Nanobody design against a bacterial C_GCAxxG_C_C family protein

The target is a bacterial protein of the C_GCAxxG_C_C family, possibly a single domain of it. The binder addresses a mostly helical site with adjoining loops, where hydrophobic and charged side chains mingle.

Target sequence: MSFKDYLGIKDSLIPRLATGFGGGIGRKGSLCGAFTGSIMAIGMKIGRTDPKDKEAVAKVYGKCREFWDQFEKEFGSNVCYNITGFHLDNEEERQKWLASGGMEKCAAIVEKTAQMLCDFFNEIK

The starting binder is a 124-residue nanobody: QVQLVESGGGLVQAGGSLTLSCVASGRTAIIFVRGWFRQAPGKEREFVAAIAWVGRKTNYADSVKGRFTISRDDAKNTVYLQMNSLKPEETAVYYCAASDYVVIRTSESEYDYWGQGTQVTVSS

Co-folded model of the target and the binder:
């Protein structure tokens, strides 16, 4: 499953699980949806199915910290408000964000993130 | 493909002001950083200023801080460089540049798209 298929980015609807992370969690400007979607993808690939599997938890935490650092290096922040500069839960600011090309810019960030994640998974095997 | 077209260059007396404009066209959604470089005769092209969409950040070369201001008009896909208190040593060809790097970079090798340049001449 590609990152885009998991998040429903191409021609499919965004999966029910991921919907609330949009706009930095319901447009509150928190963690970027591209980042949180990546964390979910890491969990899908190497996450635990047994709540007692402490080795799986340690490995996932380590990989999430690695991806966090890579994401911040690439984009300057993993926080939606820090990336966009707009409070997307305010309608006037959302319209400014749209006028700035924000929809297309954020889509481009998602695409860049998907490529980063593919490369990242190749390191995990 | 992204195309960048500069305008606003010309002759100005030392201490004067000039505004450069750079209009972007084509596939502009992939452009996160827009900036200005300049090249004086016999010198390497050097960073002047840049503005990023992410974080709405700006960066300036130390030599122009306080005198130059970069800004943008998103509706027109245009970036401006307001140059005040111009000095004769700022005579150069000024180039508009753009990058798909999301964070501002100051090396010319990190910019993928370039305008053809506009001459600025500051007379003594």
């Amino acid at each position: 499953m590609s990152f885009k298929d998991y998040l429903g980015i191409k021609d499919s609807l965004i999966p029910r699980l991921a919907t609330g992370f949009g706009g930095g969690i319901g447009r509150k400007g928190s963690l970027c949806g591209a980042f949180t979607g990546s964390i979910m993808a890491i969990g899908m690939k190497i996450g635990r199915t047994d709540p007692k599997d402490k080795e799986a938890v340690a490995k996932v935490y380590g990989k999430c910290r690695e991806f966090w650092d890579q994401f911040e290096k690439e984009f300057g922040s993993n926080v939606c408000y820090n990336i966009t500069g707009f409070h997307l839960d305010n309608e006037e600011e959302r319209q400014k964000w749209l006028a700035s090309g924000g929809m297309e810019k954020c889509a481009a960030i998602v695409e860049k993130t998907a490529q980063m994640l593919c490369d990242f998974f190749n390191e995990i095997k | 493909q992204v195309q960048l077209v500069e305008s606003g260059g010309g002759l100005v007396q030392a201490g004067g002001s000039l505004t450069l404009s750079c209009v972007a066209s084509g596939r502009t959604a992939i452009i996160f950083v827009r900036g200005w470089f300049r090249q004086a005769p016999g010198k390497e092209r050097e960073f002047v200023a840049a503005i990023a969409w992410v974080g709405r950040k700006t960066n300036y070369a130390d030599s122009v801080k306080g005198r130059f201001t970069i800004s943008r008009d998103d509706a027109k896909n245009t970036v401006y460089l307001q140059m005040n208190s111009l000095k004769p040593e700022e005579t150069a060809v000024y180039y508009c540049a753009a990058s798909d790097y999301v964070v501002i970079r100051t090396s010319e090798s990190e910019y993928d798209y370039w305008g053809q340049g506009t001459q600025v001449t500051v007379s003594s």

Numbering runs sequentially along each chain, not by an antibody scheme. All structures and binding effects here are inferred by computation, and none is measured. Each step makes one or more replacements in the template, the best design so far, and is compared with it.

1. Q: What does Phe32Trp do in the binder's CDR1? A: It is predicted to bind more weakly. Phe32 lies against the target's Lys105, Ala108, Ile109 and Lys112, whereas the tryptophan variant has no reliable placement. The larger ring may not fit this helical surface. Phe32 stays.

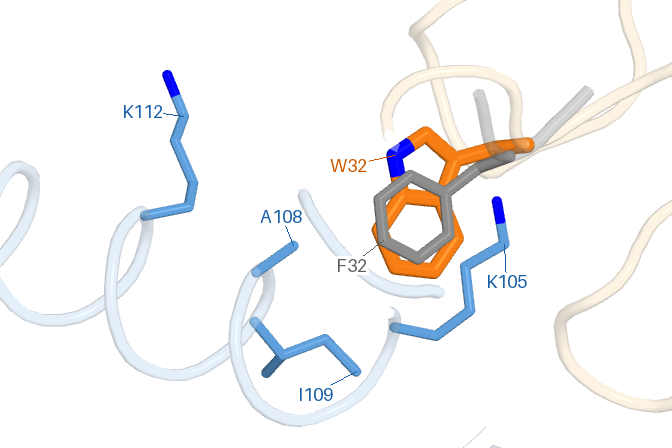
Phe32Trp near target Lys105, Ala108, Ile109 and Lys112, with the old side chain gray, the new one orange and target residues blue. Only one of the repeated predictions is pictured each time, with dashes for its possible hydrogen bonds; the text counts only contacts that most of the models share.

2. Q: How does Val103Leu in CDR3 fare? A: It scores above the template. Valine only grazes the target's Glu74, Phe75 and Gly76, while leucine settles against them. Its extra carbon probably provides the reach to cover this patch. Leu103 enters the template.

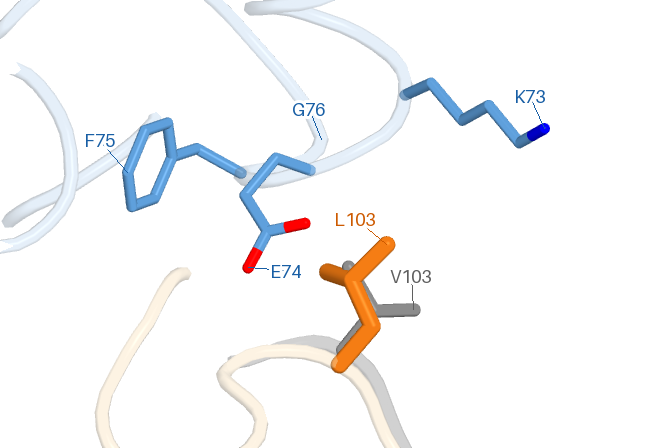
Val103Leu with target Lys73, Glu74, Phe75 and Gly76.

3. Q: What about Leu103Gly at the same position? A: Glycine comes out behind in the prediction. Leucine's packing against target residues 74 to 76 shrinks to a faint touch on Glu74, supporting the idea that this spot needs a side chain with reach. Leu103 is kept.

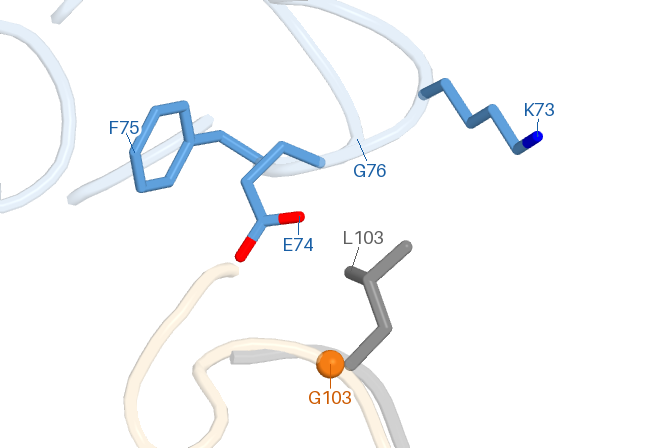
Leu103Gly with target Lys73, Glu74, Phe75 and Gly76.

4. Q: What follows from Tyr101Ile in CDR3? A: The ranking is essentially unchanged. Neither side chain keeps a lasting contact with the target, which may be why exchanging a ring for a branched chain matters little. The template retains Tyr101.

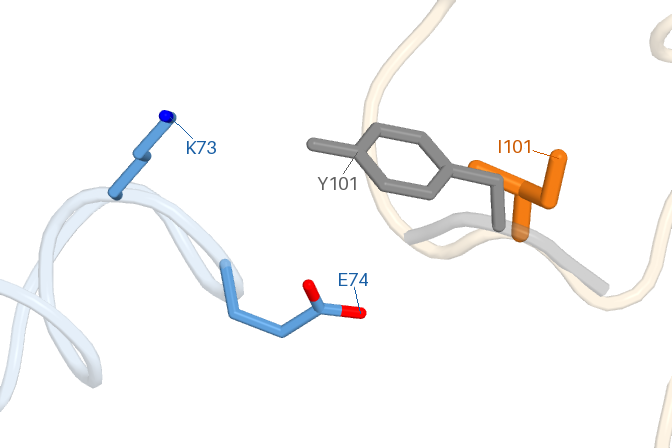
Tyr101Ile with target Lys73 and Glu74.

5. Q: How does Ala29Ser in CDR1 compare? A: It scores level with the template. Both residues rest on the target's Glu104 and make a backbone hydrogen bond to its Lys105, and the added hydroxyl gains no partner there. Elsewhere, binder Leu103 loses its packing on target Glu74, at no evident net cost. Ala29 stays.

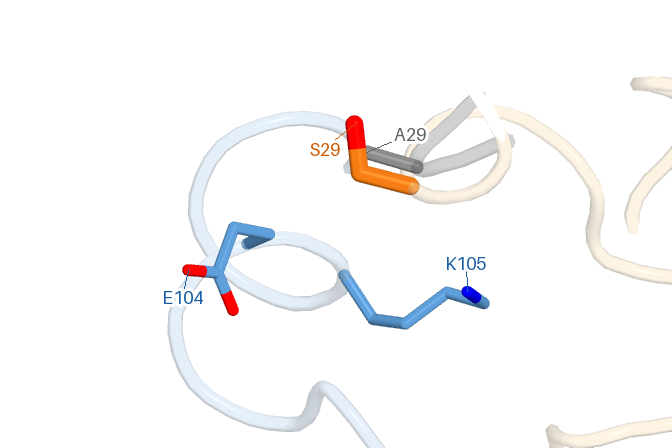
Ala29Ser with target Glu104 and Lys105.

6. Q: What is the effect of Val54Ile in CDR2? A: The replacement is computed to be unfavorable. Valine and isoleucine both sit against the target's Ile83, so the contacts do not explain the drop. Val54 remains in the template.

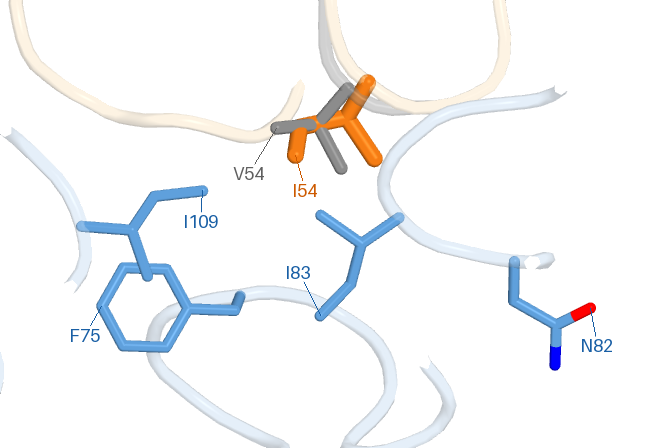
Val54Ile with target Phe75, Asn82, Ile83 and Ile109.

7. Q: What happens with Thr28Lys and Phe32Tyr in CDR1, plus Tyr101Trp in CDR3? A: The variant ranks far lower. In the template, the Thr28 backbone bonds to target Lys105, Phe32 covers the helix bearing that lysine, and Tyr101 has no stable contact. The variant cannot be placed with confidence. A new positive charge near Lys105 or a hydroxyl on the packed ring could be costly, but the effects cannot be separated. None is adopted.

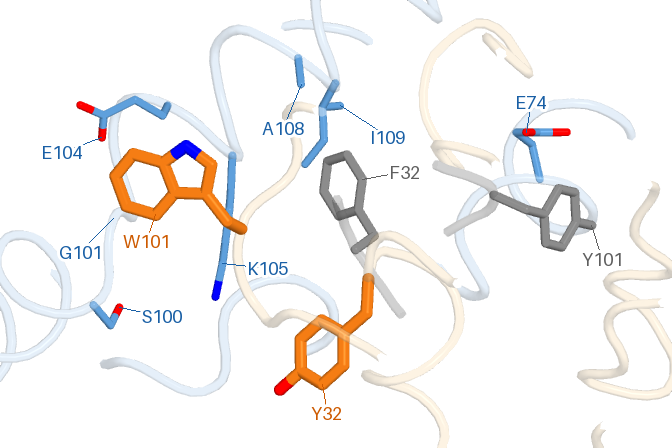
Phe32Tyr and Tyr101Trp with target Glu74, Ser100, Gly101, Glu104, Lys105, Ala108 and Ile109.

8. Q: How do Ala29Ser, Tyr101Phe and Leu103Tyr perform together? A: They score below the template. Tyr103 keeps leucine's contacts, adds packing on target Lys73, and hydrogen-bonds to the backbone of target Glu72, Lys73 and Glu74. Binder Ser29 still touches target Glu104 but lacks the backbone bond to Lys105, and Phe101 stays out of steady contact. That lost bond may matter, though the cause is not isolated. Extra contacts do not guarantee a better design, and the template stands.

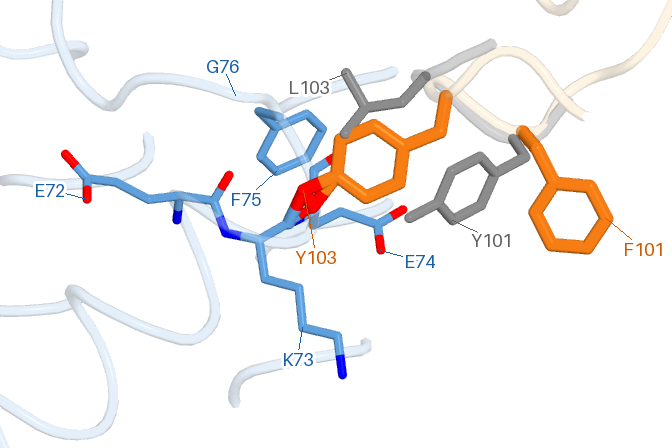
Leu103Tyr and Tyr101Phe with target Glu72, Lys73, Glu74, Phe75 and Gly76.

9. Q: What does Trp53Tyr do in CDR2? A: It is predicted to bind much more weakly. Trp53 nestles against the target's Thr84, Gly102 and Lys105 and hydrogen-bonds to Ser100, including its backbone. With tyrosine, no dependable pose emerges. A smaller ring with a differently placed donor probably cannot supply both the packing and the bonding. Trp53 is retained.

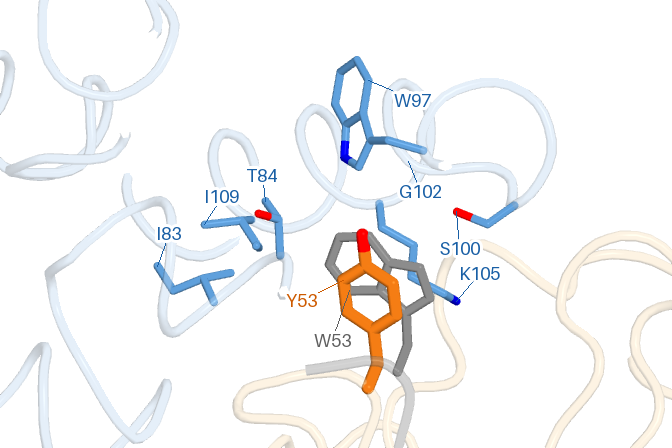
Trp53Tyr with target Ile83, Thr84, Trp97, Ser100, Gly102, Lys105 and Ile109.

10. Q: What comes of combining Ile31Tyr, Trp53Met and Leu103Phe, one in each CDR? A: The combination falls far behind in the prediction. Its placement is too uncertain to say what becomes of Ile31's backbone bond to target Lys105 or Leu103's packing on target residues 74 to 76. Methionine lacks tryptophan's ring and hydrogen-bond donor, making it a plausible cause, but the other replacements may contribute. The template is unchanged.

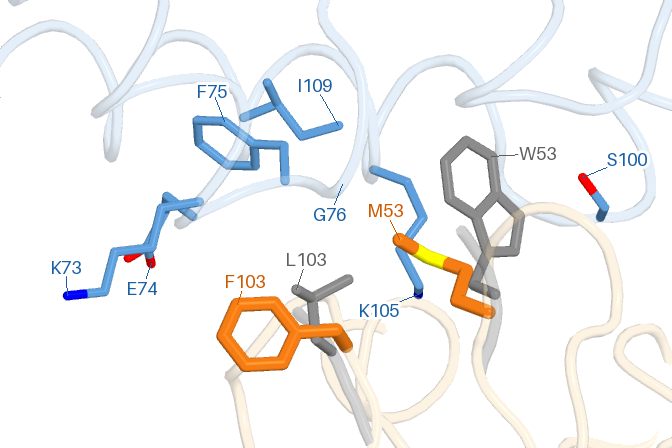
Trp53Met and Leu103Phe, laid onto the earlier design's pose, with target Lys73, Glu74, Phe75, Gly76, Ser100, Lys105 and Ile109.

11. Q: And Trp53Gln on its own? A: It ranks much lower. Tryptophan's hold around target Thr84, Ser100, Gly102 and Lys105 gives way to an uncertain pose. Glutamine can donate hydrogen bonds but has no broad, rigid face, so a donor alone appears insufficient. Trp53 stays.

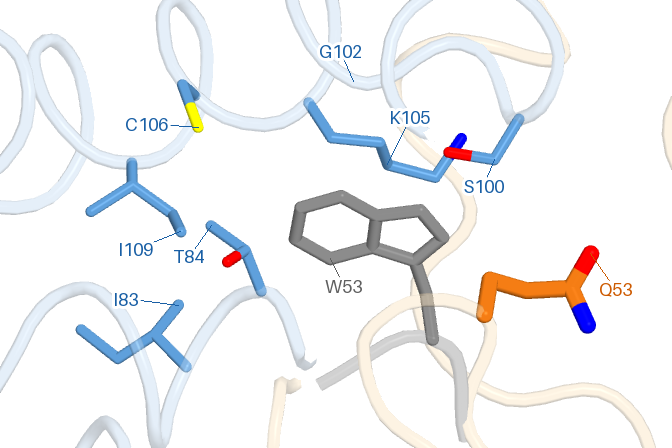
Trp53Gln, laid onto the earlier design's pose, with target Ile83, Thr84, Ser100, Gly102, Lys105, Cys106 and Ile109.

12. Q: How does Val102Phe in CDR3 turn out? A: It is predicted to bind more tightly. Valine contacts the target's Phe75 and Lys112, and phenylalanine extends this to Glu74 and Ile109. Meanwhile, target Lys112 loses its packing with binder Phe32 and its hydrogen bond to the backbone of binder Asp100. The ring's wider hydrophobic coverage seems to outweigh those losses. Phe102 joins the template.

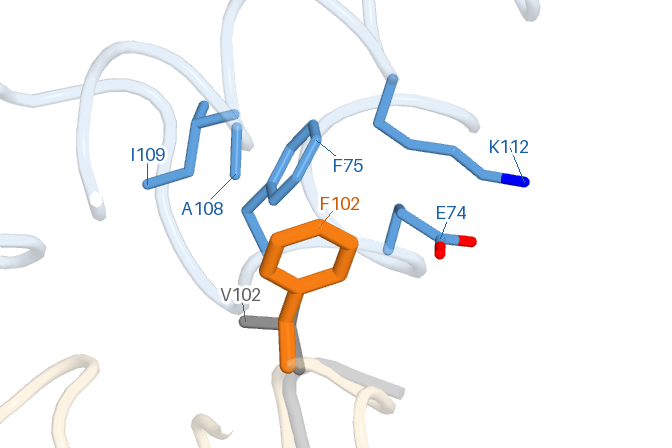
Val102Phe with target Glu74, Phe75, Ala108, Ile109 and Lys112.

13. Q: What does Ala29Lys do in CDR1? A: The prediction is about the same. Lysine preserves the packing on target Glu104 and the backbone bond to Lys105, and adds a salt bridge to Glu104. Surface charge pairs often gain little because water already satisfies both partners, which may apply here. Ala29 is kept.

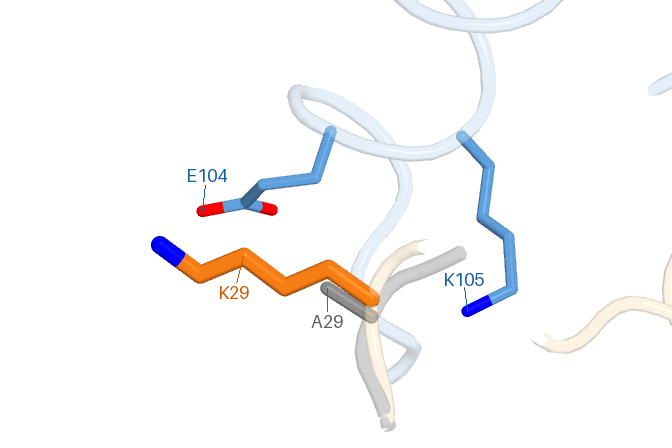
Ala29Lys with target Glu104 and Lys105.

14. Q: Where does Ile31Val in CDR1 rank? A: It roughly ties with the template. Either residue bonds to target Lys105 through its backbone, so trimming the side chain by a carbon leaves the interaction intact. Ile31 remains in the template.

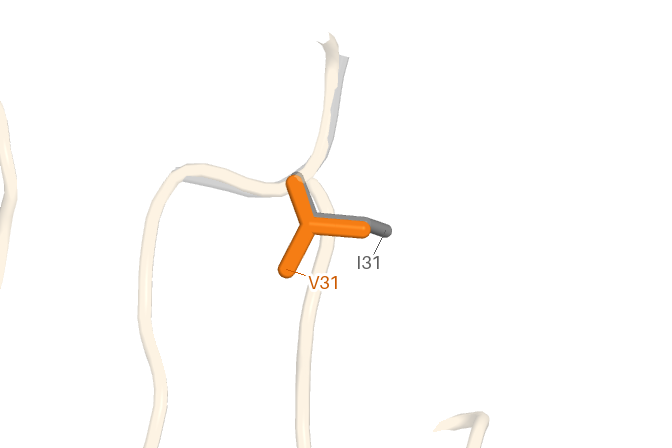
Ile31Val, with no target residue close enough to be drawn.

15. Q: What results from Ile30Thr and Ile31Val in CDR1 together with Val54Ile in CDR2? A: The set comes out ahead in the prediction. Thr30 gives up isoleucine's marginal touch on target Lys105, Val31 keeps the backbone bond, and Ile54 now reaches target Phe75 as well as Ile83. Alone, Ile31Val is neutral and Val54Ile is unfavorable, the latter in a template without Phe102. The new hydrophobic contact may therefore depend on its surroundings, and no single replacement can be credited. All three are carried forward.

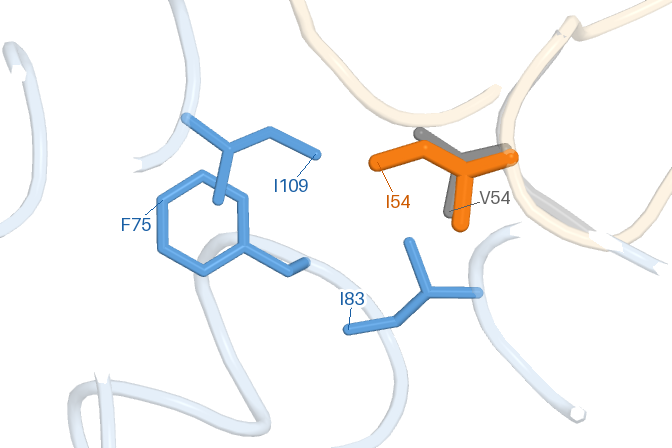
Val54Ile with target Phe75, Ile83 and Ile109.

16. Q: How do Trp53Gln, Ile54Tyr and Leu103Asn fare as a group? A: They score far below the template. There, Trp53 has its earlier contacts plus target Trp97, Ile54 meets target Phe75 and Ile83, and Leu103 covers target residues 74 to 76. The variant yields no trustworthy pose. Trp53Gln alone causes a similar fall in step 11 and could suffice, so little is learned about the other two. None is kept.

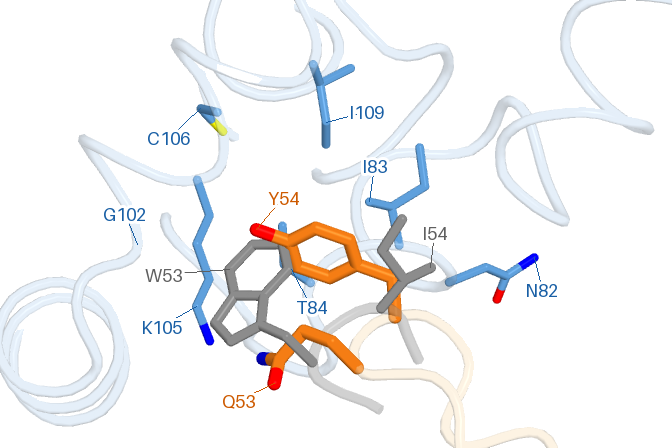
Ile54Tyr and Trp53Gln with target Asn82, Ile83, Thr84, Gly102, Lys105, Cys106 and Ile109.

17. Q: What is the effect of Phe102Glu in CDR3? A: Glutamate ranks lower. It still lies against the target's Glu74, Phe75 and Lys112 and forms a salt bridge with that lysine, but it loses Ile109 and brings a negative charge close to Glu74. Repulsion and reduced hydrophobic cover probably outweigh the bridge. Phe102 stays.

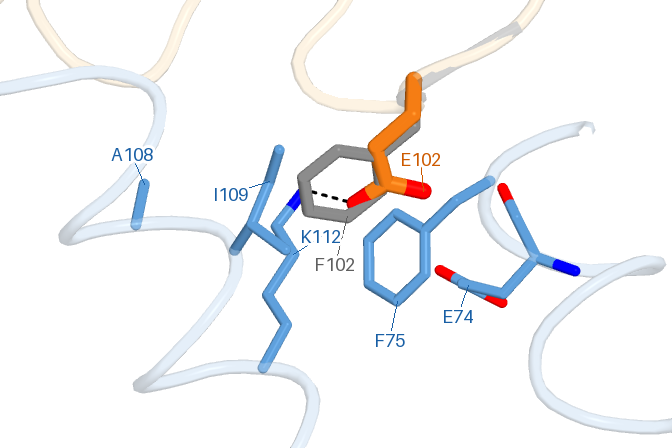
Phe102Glu with target Glu74, Phe75, Ala108, Ile109 and Lys112.

18. Q: What does Ala52Gly do in CDR2? A: It makes no appreciable difference to the prediction. Neither residue engages the target consistently, so removing the methyl group sacrifices no contact. The template keeps Ala52.

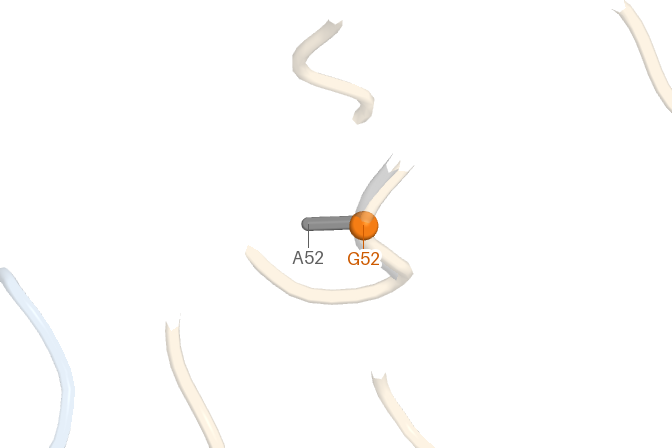
Ala52Gly, with no target residue close enough to be drawn.

The best design overall is the template from step 15, carrying Ile30Thr, Ile31Val, Val54Ile, Val102Phe and Val103Leu. It ranks far above the starting nanobody, and its predicted interface is moderately confident.

Final sequence: QVQLVESGGGLVQAGGSLTLSCVASGRTATVFVRGWFRQAPGKEREFVAAIAWIGRKTNYADSVKGRFTISRDDAKNTVYLQMNSLKPEETAVYYCAASDYFLIRTSESEYDYWGQGTQVTVSS

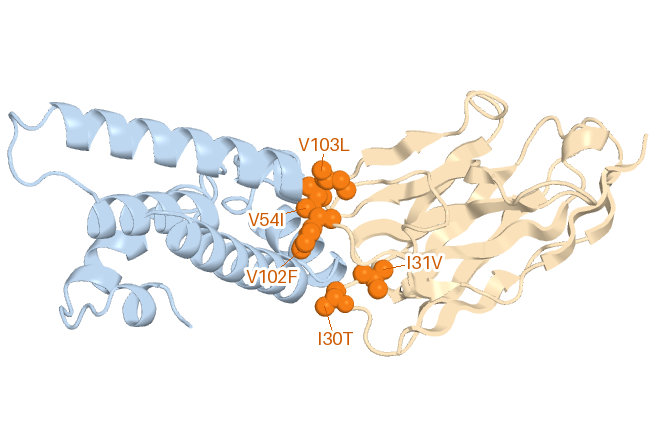
The whole final complex, with the target pale blue, the binder pale orange and side chains that differ from the start as orange spheres.

Against this target, the predictions favor tryptophan at binder position 53, lying against target Thr84, Trp97, Gly102 and Lys105 and bonding to Ser100. They also favor hydrophobic cover around target Phe75, supplied by binder Phe102, which reaches target Ile109 too, and by Leu103. Binder position 54 meets target Ile83 with a branched hydrophobic side chain, and the choice of valine or isoleucine appears to depend on context.

In CDR1, the predictions favor Phe32 against target Lys105, Ala108 and Ile109, while the backbones of binder residues 28, 29 and 31 bond to Lys105. Binder Gly55 and Arg56 contact target Ile83, Gly85 and Phe86, and framework Asp74 touches target Ser100, though these binder residues are untested. Binder positions 29, 31, 52 and 101 tolerate the single replacements tried.

The predictions argue against replacing binder Trp53, enlarging Phe32 to tryptophan, shortening Leu103 to valine or glycine, or putting glutamate at binder position 102. They favor well-fitted hydrophobic packing over added salt bridges, which bring no net gain where they are tried.